# Fitting a nanobody to a JAB domain

How can one binder cover exposed hydrophobic side chains while also satisfying the charges and backbone groups scattered among them? Burying a ring usually helps, but taking water away from a polar group is costly unless a new partner replaces it. That was the problem posed by this site on a JAB domain-containing protein from Bacteroidota, where helices, strands and loops meet. All structures and binding changes described here were predicted by computation, and none was observed experimentally.

Target sequence: MQLKLDQYDILIHPEPLAILEKFTQNKPKLPEAGGVILGKIIDGQINITKLSVPTPLDRCSRTNFERHKTSAQIILDYEFYNSNGQTVYLGEWHTHPEPFPTPSGTDLKMIDSQFRNNDLRTDFLLLVIKGTSGMYLRMVNNKGFRELRLTL

Starting nanobody (VHH): QVQLVESGGGLVQAGGSLRLSCAASGATVSDYTATWFRQAPGKEREFVAAVLQLTGKTTYLPSVKGRFTISRDNAKNTVYLQMSSLKPEDTAVYYCGGMQIVSDRGFGFFQYWGQGTQVTVSS

In silico complex, binder last:
């Protein structure tokens, strides 16, 4: 899936898209799912190449998803190692049960605070929220933030 | 707050050796993936070496593999880059860094950087 967000070209690879679809909260009892977004920058294009998936070590509830710290570090390290340092942390993803997701105030505070208090190898941070019929994407960078709402 | 402080840079003749040190405070070196990057004048910052947090496996830029060794000293809370068989093309500012997931709550990823130390390899 090719996206344009202001000056940025974003390519979401097939495997990340399949993960977002697989964990969509399209049944009443499905908990929130989430994980880390990994990828690489090639010729100024942001390539989202991997999403971590929920594990039994994660904590999930109807209103919250907490991805396990050590499991996320292992996945980050594995992809970094196997790419000779090219595949890096780009942000976080999670699901909402509504068709067209809206980020919570907590979601917005976390991404904004994380960007301000960090000297990232990339000059941005991503949040992806998958709803049942759409997707929300937010980028925070030095110019502030940009967002995109998609019908899928 | 995490601070990384490099030392050990300098001027060295081709074929020589240097050991760079990266002293950490505010984080424990065994709790993050430690890295070295370098930047030559007019060039982009280039990955050099890493030691992975959990496994201790190392990976290197192909052009330095076999010449450079990254290691951790947990007792001194310090990361090293042992450089040998140095070449003029190794001339750069060397930055130590770290990559750490610190929280179970989203966006708990941090990237750490040192200030840089100059390495100059004369022919």
């Amino acid at each position: 899936m090719q996206l344009k967000l202001d000056q940025y070209d974003i390519l979401i690879h097939p495997e990340p898209l399949a993960i977002l679809e697989k964990f969509t909260q399209n049944k009443p009892k499905l908990p929130e799912a989430g994980g880390v977004i990994l990828g690489k920058i090639i010729d100024g294009q942001i390539n989202i190449t991997k999403l971590s998936v929920p594990t039994p070590l994660d904590r999930c509830s109807r209103t919250n998803f907490e991805r396990h710290k050590t499991s996320a570090q292992i996945i980050l390290d594995y992809e970094f190692y196997n790419s000779n340092g090219q595949t890096v942390y780009l942000g976080e993803w999670h699901t909402h049960p509504e068709p067209f997701p809206t980020p919570s105030g907590t979601d917005l505070k976390m991404i904004d605070s994380q960007f301000r208090n960090n000297d990232l190898r990339t000059d941005f941070l991503l949040l992806v929220i998958k709803g049942t019929s759409g997707m929300y994407l937010r980028m925070v960078n030095n110019k502030g933030f940009r967002e995109l709402r998609l019908t899928l | 707050q995490v601070q990384l402080v490099e030392s050990g840079g300098g001027l060295v003749q081709a074929g020589g050796s240097l050991r760079l040190s990266c002293a950490a405070s505010g984080a424990t070196v065994s709790d993050y993936t430690a890295t070295w990057f370098r930047q030559a004048p007019g060039k982009e910052r280039e990955f050099v070496a890493a030691v992975l947090q959990l496994t201790g496996k190392t990976t290197y830029l192909p052009s330095v593999k076999g010449r450079f060794t990254i290691s951790r000293d947990n007792a001194k809370n310090t990361v090293y880059l042992q450089m040998s068989s140095l070449k003029p093309e190794d001339t750069a500012v060397y930055y130590c860094g770290g990559m750490q997931i610190v929280s179970d709550r989203g966006f708990g990823f941090f990237q750490y950087w040192g200030q840089g130390t100059q390495v100059t390899v004369s022919s």

Residues are numbered sequentially along each chain, without an antibody numbering scheme. Each trial was built on and compared with the template, meaning the best design up to that point.

## CDR3 and its neighbors in CDR2

Trial 1 combined L52N in CDR2 with M99I, F107A and F110A in CDR3, and computed binding went down sharply. In the template, binder Phe107 lay among target Gly91, Glu92, Met110, Ile111, Gln114 and Leu125 through Leu127. Binder Leu52, Met99 and Phe110 covered target residues including Tyr81, Phe80 and Gln114, respectively. The variant could not be placed reliably. Lost hydrophobic burial was a plausible cause, but no single mutation could be blamed.

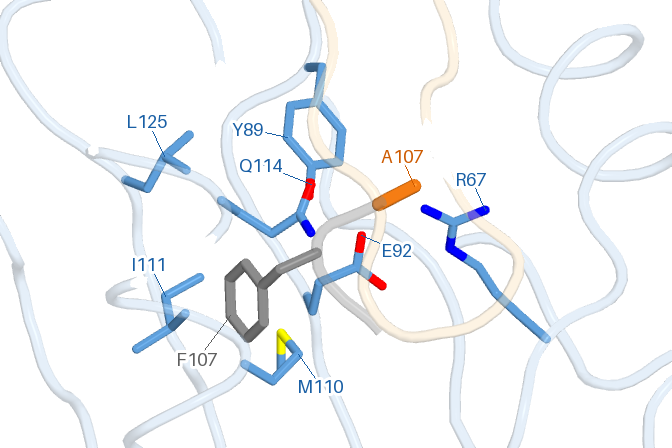
F107A is shown near target Glu92, Met110, Ile111 and Leu125, with the old side chain gray, the new one orange and target residues blue. In every panel, a dashed line is a polar contact in that particular model; some don't hold up in repeat predictions, and the text doesn't count them.

Trial 2, Q100D in CDR3, was computed to be strongly unfavorable. Binder Gln100 had only grazed target Gln73, and the variant had no dependable binding geometry, so the contacts did not explain the loss. The shorter, charged side chain may have disturbed the loop.

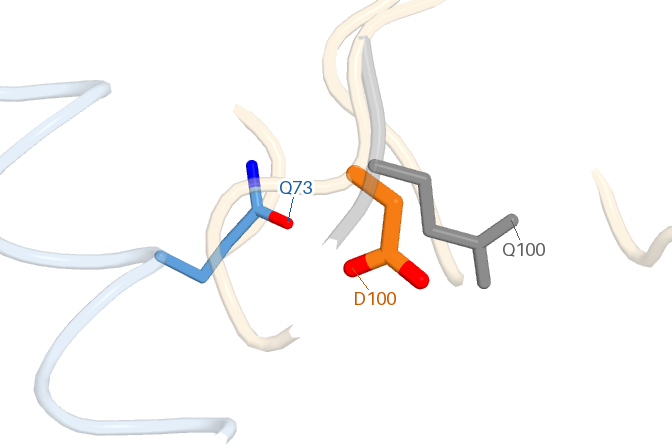
Q100D is shown beside target Gln73, with the variant laid onto the template's pose.

In trial 3, T58Y in CDR2 plus I101W, V102Q and R105N in CDR3 made the nanobody far less likely to bind, by the model. Binder Ile101 had fitted against target Lys69, Ala72, Gln73 and Leu76, and binder Arg105 had formed a salt bridge with target Glu66. The other mutated positions had hardly reached the target. Crowding by tryptophan or loss of the charge pair might have mattered, but no trustworthy complex emerged to check this.

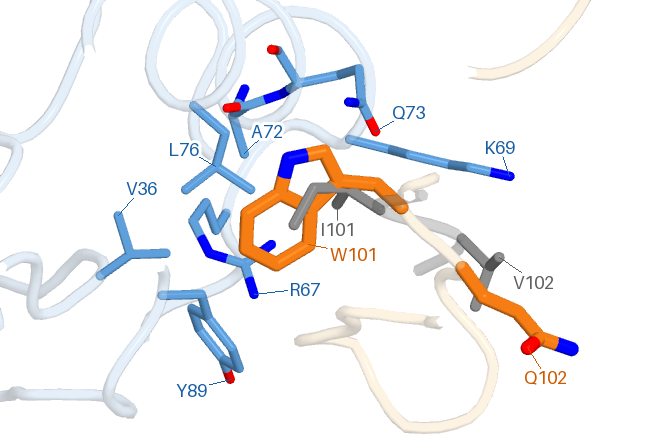
I101W and V102Q are shown with target Lys69, Ala72, Gln73 and Leu76.

## The CDR3 tip and its flanks

Trial 4 made F110S, which was expected to enhance affinity. The binder's ring had rested on target Gln114 and Asn117, whereas serine only brushed target Gln114 and Asn118. A polar residue may have suited this amide-rich edge better than a purely hydrophobic one. F110S entered the template.

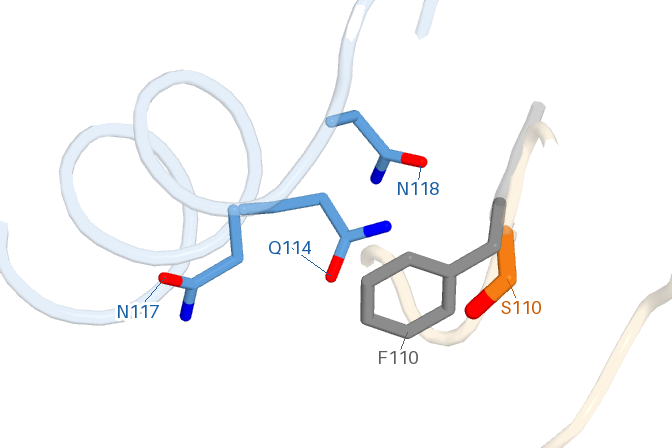
F110S is shown with target Gln114, Asn117 and Asn118.

With G106P in trial 5, computed binding went up. Glycine had scarcely met target Glu92 and Met110, while proline packed against both and against target Phe65. Binder Asp104 gained contact with target Glu66, and binder Gly108 gained a backbone hydrogen bond to target Arg67, although the one from binder Met99 to target Gln73 disappeared. Proline probably added buried surface and may have stiffened the turn. It was carried forward alongside F110S.

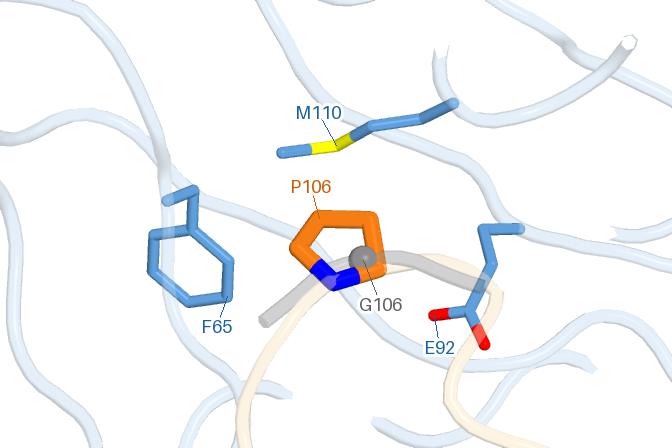
G106P is shown with target Phe65, Glu92 and Met110.

Trial 6, F107D, was computed to be unfavorable. Aspartate kept contact with target Met110 and Gln114 but lost the rest of the ring's pocket, including the backbone hydrogen bond to target Glu92. Binder Pro106 and Gly108 also lost their respective contacts with target Phe65 and Arg67. A short carboxylate was presumably a poor filler for this largely hydrophobic space.

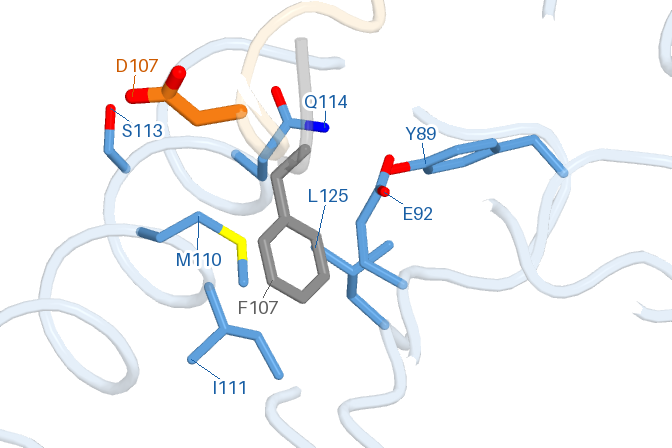
F107D is shown with target Glu92, Met110, Ile111, Gln114 and Leu125.

S110Y, in trial 7, left computed binding about the same. Serine had lightly touched target Asn118, and tyrosine leaned on target Asn117. That gain may have been offset as binder Pro106 left target Phe65 and binder Gly108 lost its bond to target Arg67. A ring bearing a hydroxyl was thus tolerated, but the template kept serine.

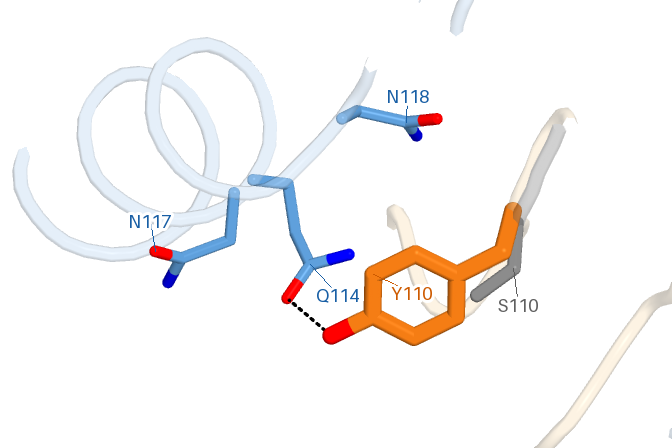
S110Y is shown beside target Gln114, Asn117 and Asn118.

Trial 8 made D104S, which was expected to reduce affinity greatly. Binder Asp104 had sat near the like charge of target Glu66, but it had also hydrogen bonded to the backbone of target Lys69. Serine kept only the backbone pairing with target Arg67. Binder Pro106 lost its packing on target Phe65 and Glu92, and binder Phe107 lost its bond to that glutamate. Gains at binder Met99 and Arg105 did not compensate. Aspartate seemed to help seat this particular version of the loop.

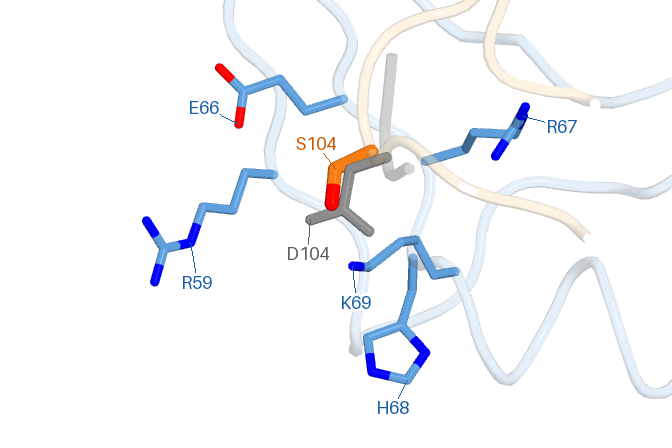
D104S is shown with target Glu66, Arg67, His68 and Lys69.

## The target's helix and adjoining loop

Trial 9 placed T33K in CDR1, and computed binding fell steeply. Binder Thr33 had hydrogen bonded to Asp77 on the target helix. Lysine might look like a natural partner for that acid, but the variant had no convincing pose. It was probably too long for a space that suited a small hydroxyl-bearing residue.

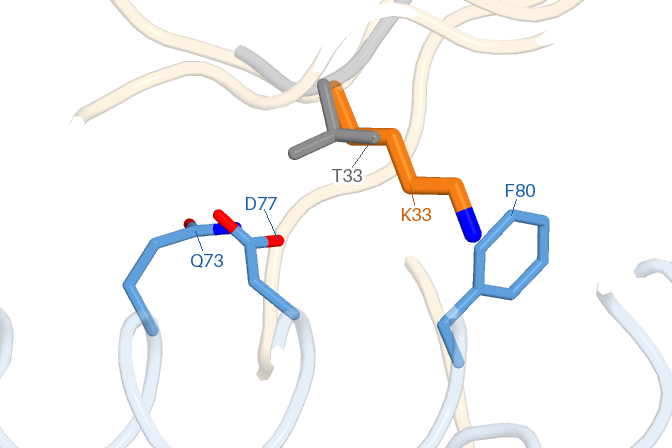
T33K is shown near target Gln73, Asp77 and Phe80, with the variant overlaid on the template's pose.

Trial 10 brought together L54F in CDR2 and M99F, D104S and P106G in CDR3, and was computed to be roughly neutral. Binder Phe54 added target Thr70 to the existing Ile74 contact, and binder Phe99 added target Leu76 to Phe80. Glycine gave up proline's packing, while binder Ser104 touched target Glu66 and hydrogen bonded to the backbone of target Arg67. The cost of D104S therefore appeared to depend on context: glycine may have let serine settle differently, or the new rings may have compensated. The template was unchanged.

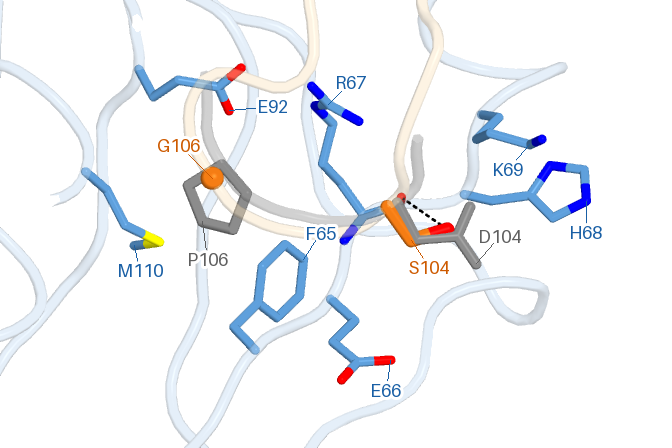
D104S and P106G are shown with target Phe65, Glu66, Arg67, Glu92 and Met110.

The trial 11 set, A50R and L54F in CDR2 with D104P and F107L in CDR3, was computed to be highly unfavorable. Binder Ala50 and Leu54 had rested on target Phe80 and Ile74, respectively, while binder Asp104 had gripped the target loop and Phe107 had filled its pocket. The new arrangement was uncertain. A crowded arginine, a constrained backbone or an underfilled pocket could each have contributed.

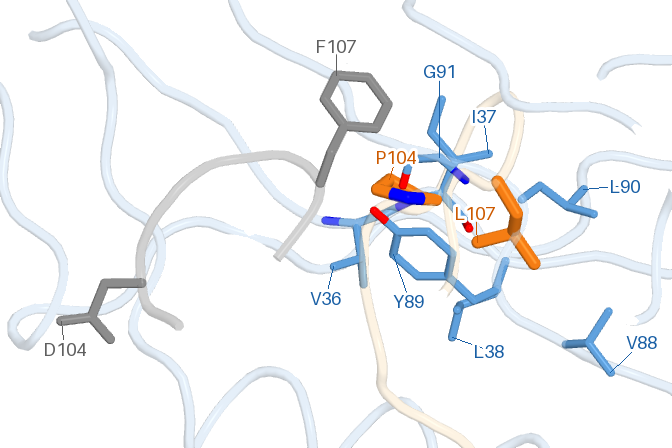
F107L and D104P are shown with target Val36, Ile37, Leu38, Tyr89 and Gly91, with the variant laid onto the template's pose.

By the model, R105P in trial 12 left the nanobody much less likely to bind. In this template, Arg105 of CDR3 had made a backbone hydrogen bond to target Arg67. Proline lacks an amide hydrogen and, directly before binder Pro106, may have distorted the turn, although no reliable structure was available to confirm it.

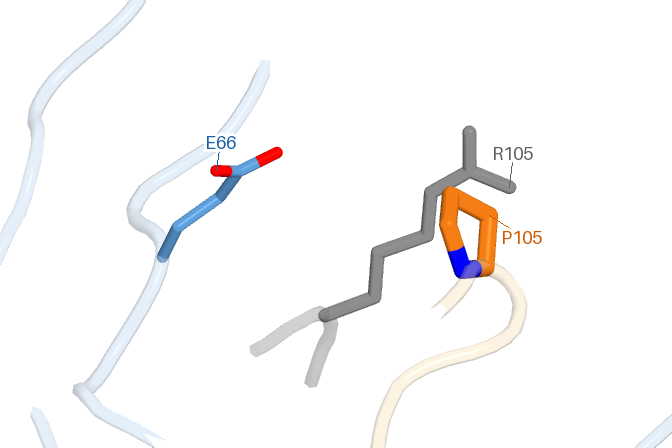
R105P is shown near target Glu66, with the variant superimposed on the template's pose.

## CDR2 and CDR3 along the helix

Trial 13 combined L54Y and T59R in CDR2 with M99F and S110Q in CDR3, and was computed to be favorable. Binder Tyr54 kept leucine's contact with target Ile74, spread onto target Thr70 and Gln73, and hydrogen bonded to that threonine. Binder Arg59 still packed on target Tyr81 and added hydrogen bonds to its backbone and to target Asn84. Binder Phe99 covered target Leu76 as well as Phe80, while binder Gln110 remained peripheral.

Binder Gln53 lost its backbone bond to target Asp77, and binder Ile101 lost contact with target Leu76. Broader coverage of the helix plausibly outweighed these losses, though no mutation was isolated. All four joined the template.

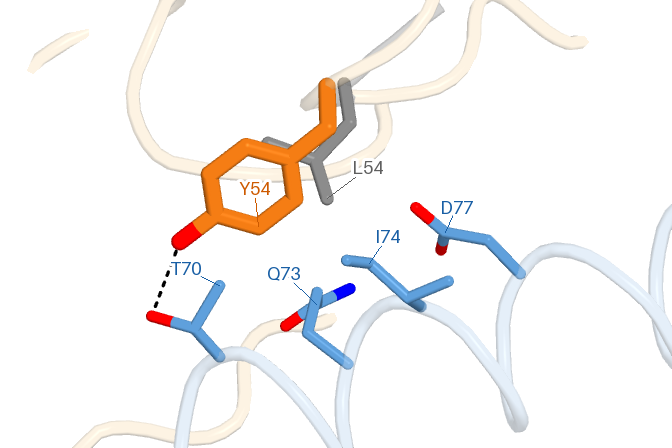
L54Y is shown with target Thr70, Gln73, Ile74 and Asp77.

Trial 14 made L52R and R59K in CDR2 with S103P and G108L in CDR3, and computed binding dropped a long way. Binder Leu52 had lain on target Asp77 and Tyr81, and binder Arg59 had bonded to target Tyr81 and Asn84. Binder Ser103 had made a backbone bond to target Arg67, which binder Gly108 only skimmed. With no credible placement for the variant, disrupted helix contacts could not be distinguished from a misshapen CDR3.

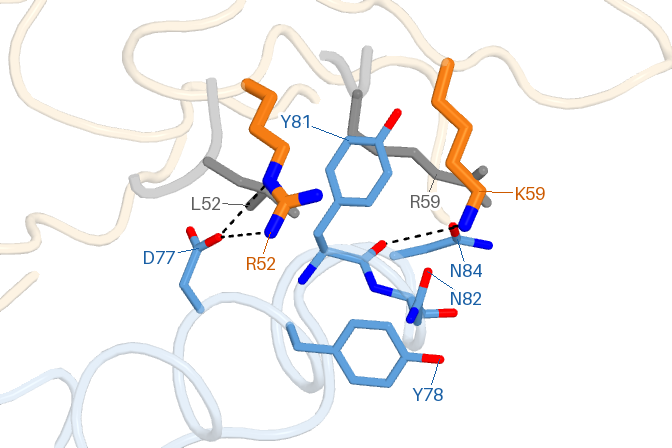
R59K and L52R are shown with target Asp77, Tyr81 and Asn84.

In trial 15, A50M, Y54R and T58R in CDR2 with F99W in CDR3 were expected to reduce affinity. Binder Met50 reached target Tyr81 as well as Phe80, and binder Trp99 added a hydrogen bond to target Asp77. However, binder Arg54 lacked tyrosine's bond to target Thr70 and its packing on target Gln73. Binder Thr35 lost contact with target Phe80, and binder Arg58 stayed marginal. The larger side chains may have fitted less well despite their new contacts, and none was kept.

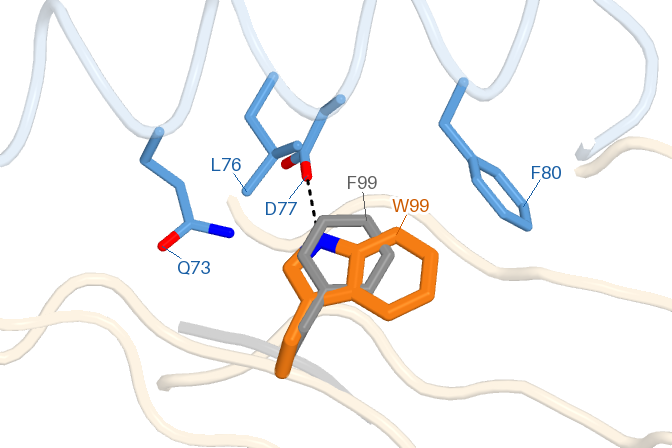
F99W is shown with target Gln73, Leu76, Asp77 and Phe80.

## The whole interface

The best design came from trial 13 and differed from the start by L54Y, T59R, M99F, G106P and F110Q. Its predicted binding was far better than that of the starting nanobody, and its interface was modelled with confidence.

Final sequence: QVQLVESGGGLVQAGGSLRLSCAASGATVSDYTATWFRQAPGKEREFVAAVLQYTGKTRYLPSVKGRFTISRDNAKNTVYLQMSSLKPEDTAVYYCGGFQIVSDRPFGFQQYWGQGTQVTVSS

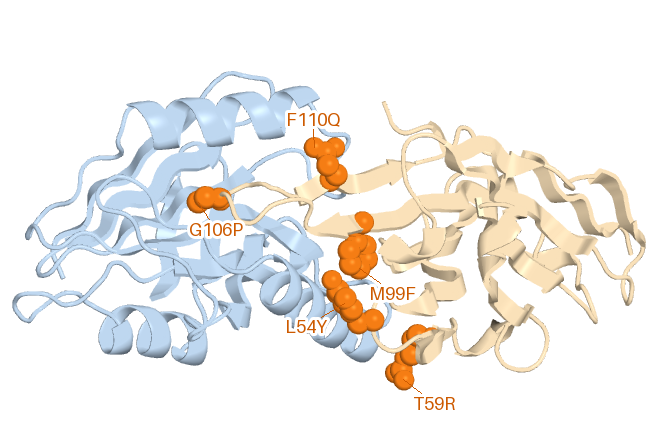
The final complex is shown with the target pale blue, the binder pale orange and the side chains that differ from the start as orange spheres.

The predictions favored a CDR3 with a hydrophobic ring, Phe107, in the target's pocket and Pro106 beside it. Binder residues 103 to 105 made backbone bonds to target Arg67, and with that proline present, Asp104 was preferred to serine. Binder position 110 made little contact and suited a polar residue. Binder Phe109, Gln111 and framework Phe37, Phe47 and Trp113 also formed part of the interface, but were never varied.

Along the target helix, the model favored a small hydrogen-bonding Thr33 on the binder and, as a group, aromatic Tyr54 and Phe99 with the long donor Arg59. Aliphatic Leu52 and Ile101 remained, having been replaced only in combinations that fared poorly. The predictions argued against aspartate at binder positions 100 or 107, lysine at 33 and proline at 105, and against assuming that a larger side chain or an opposite charge would improve the fit.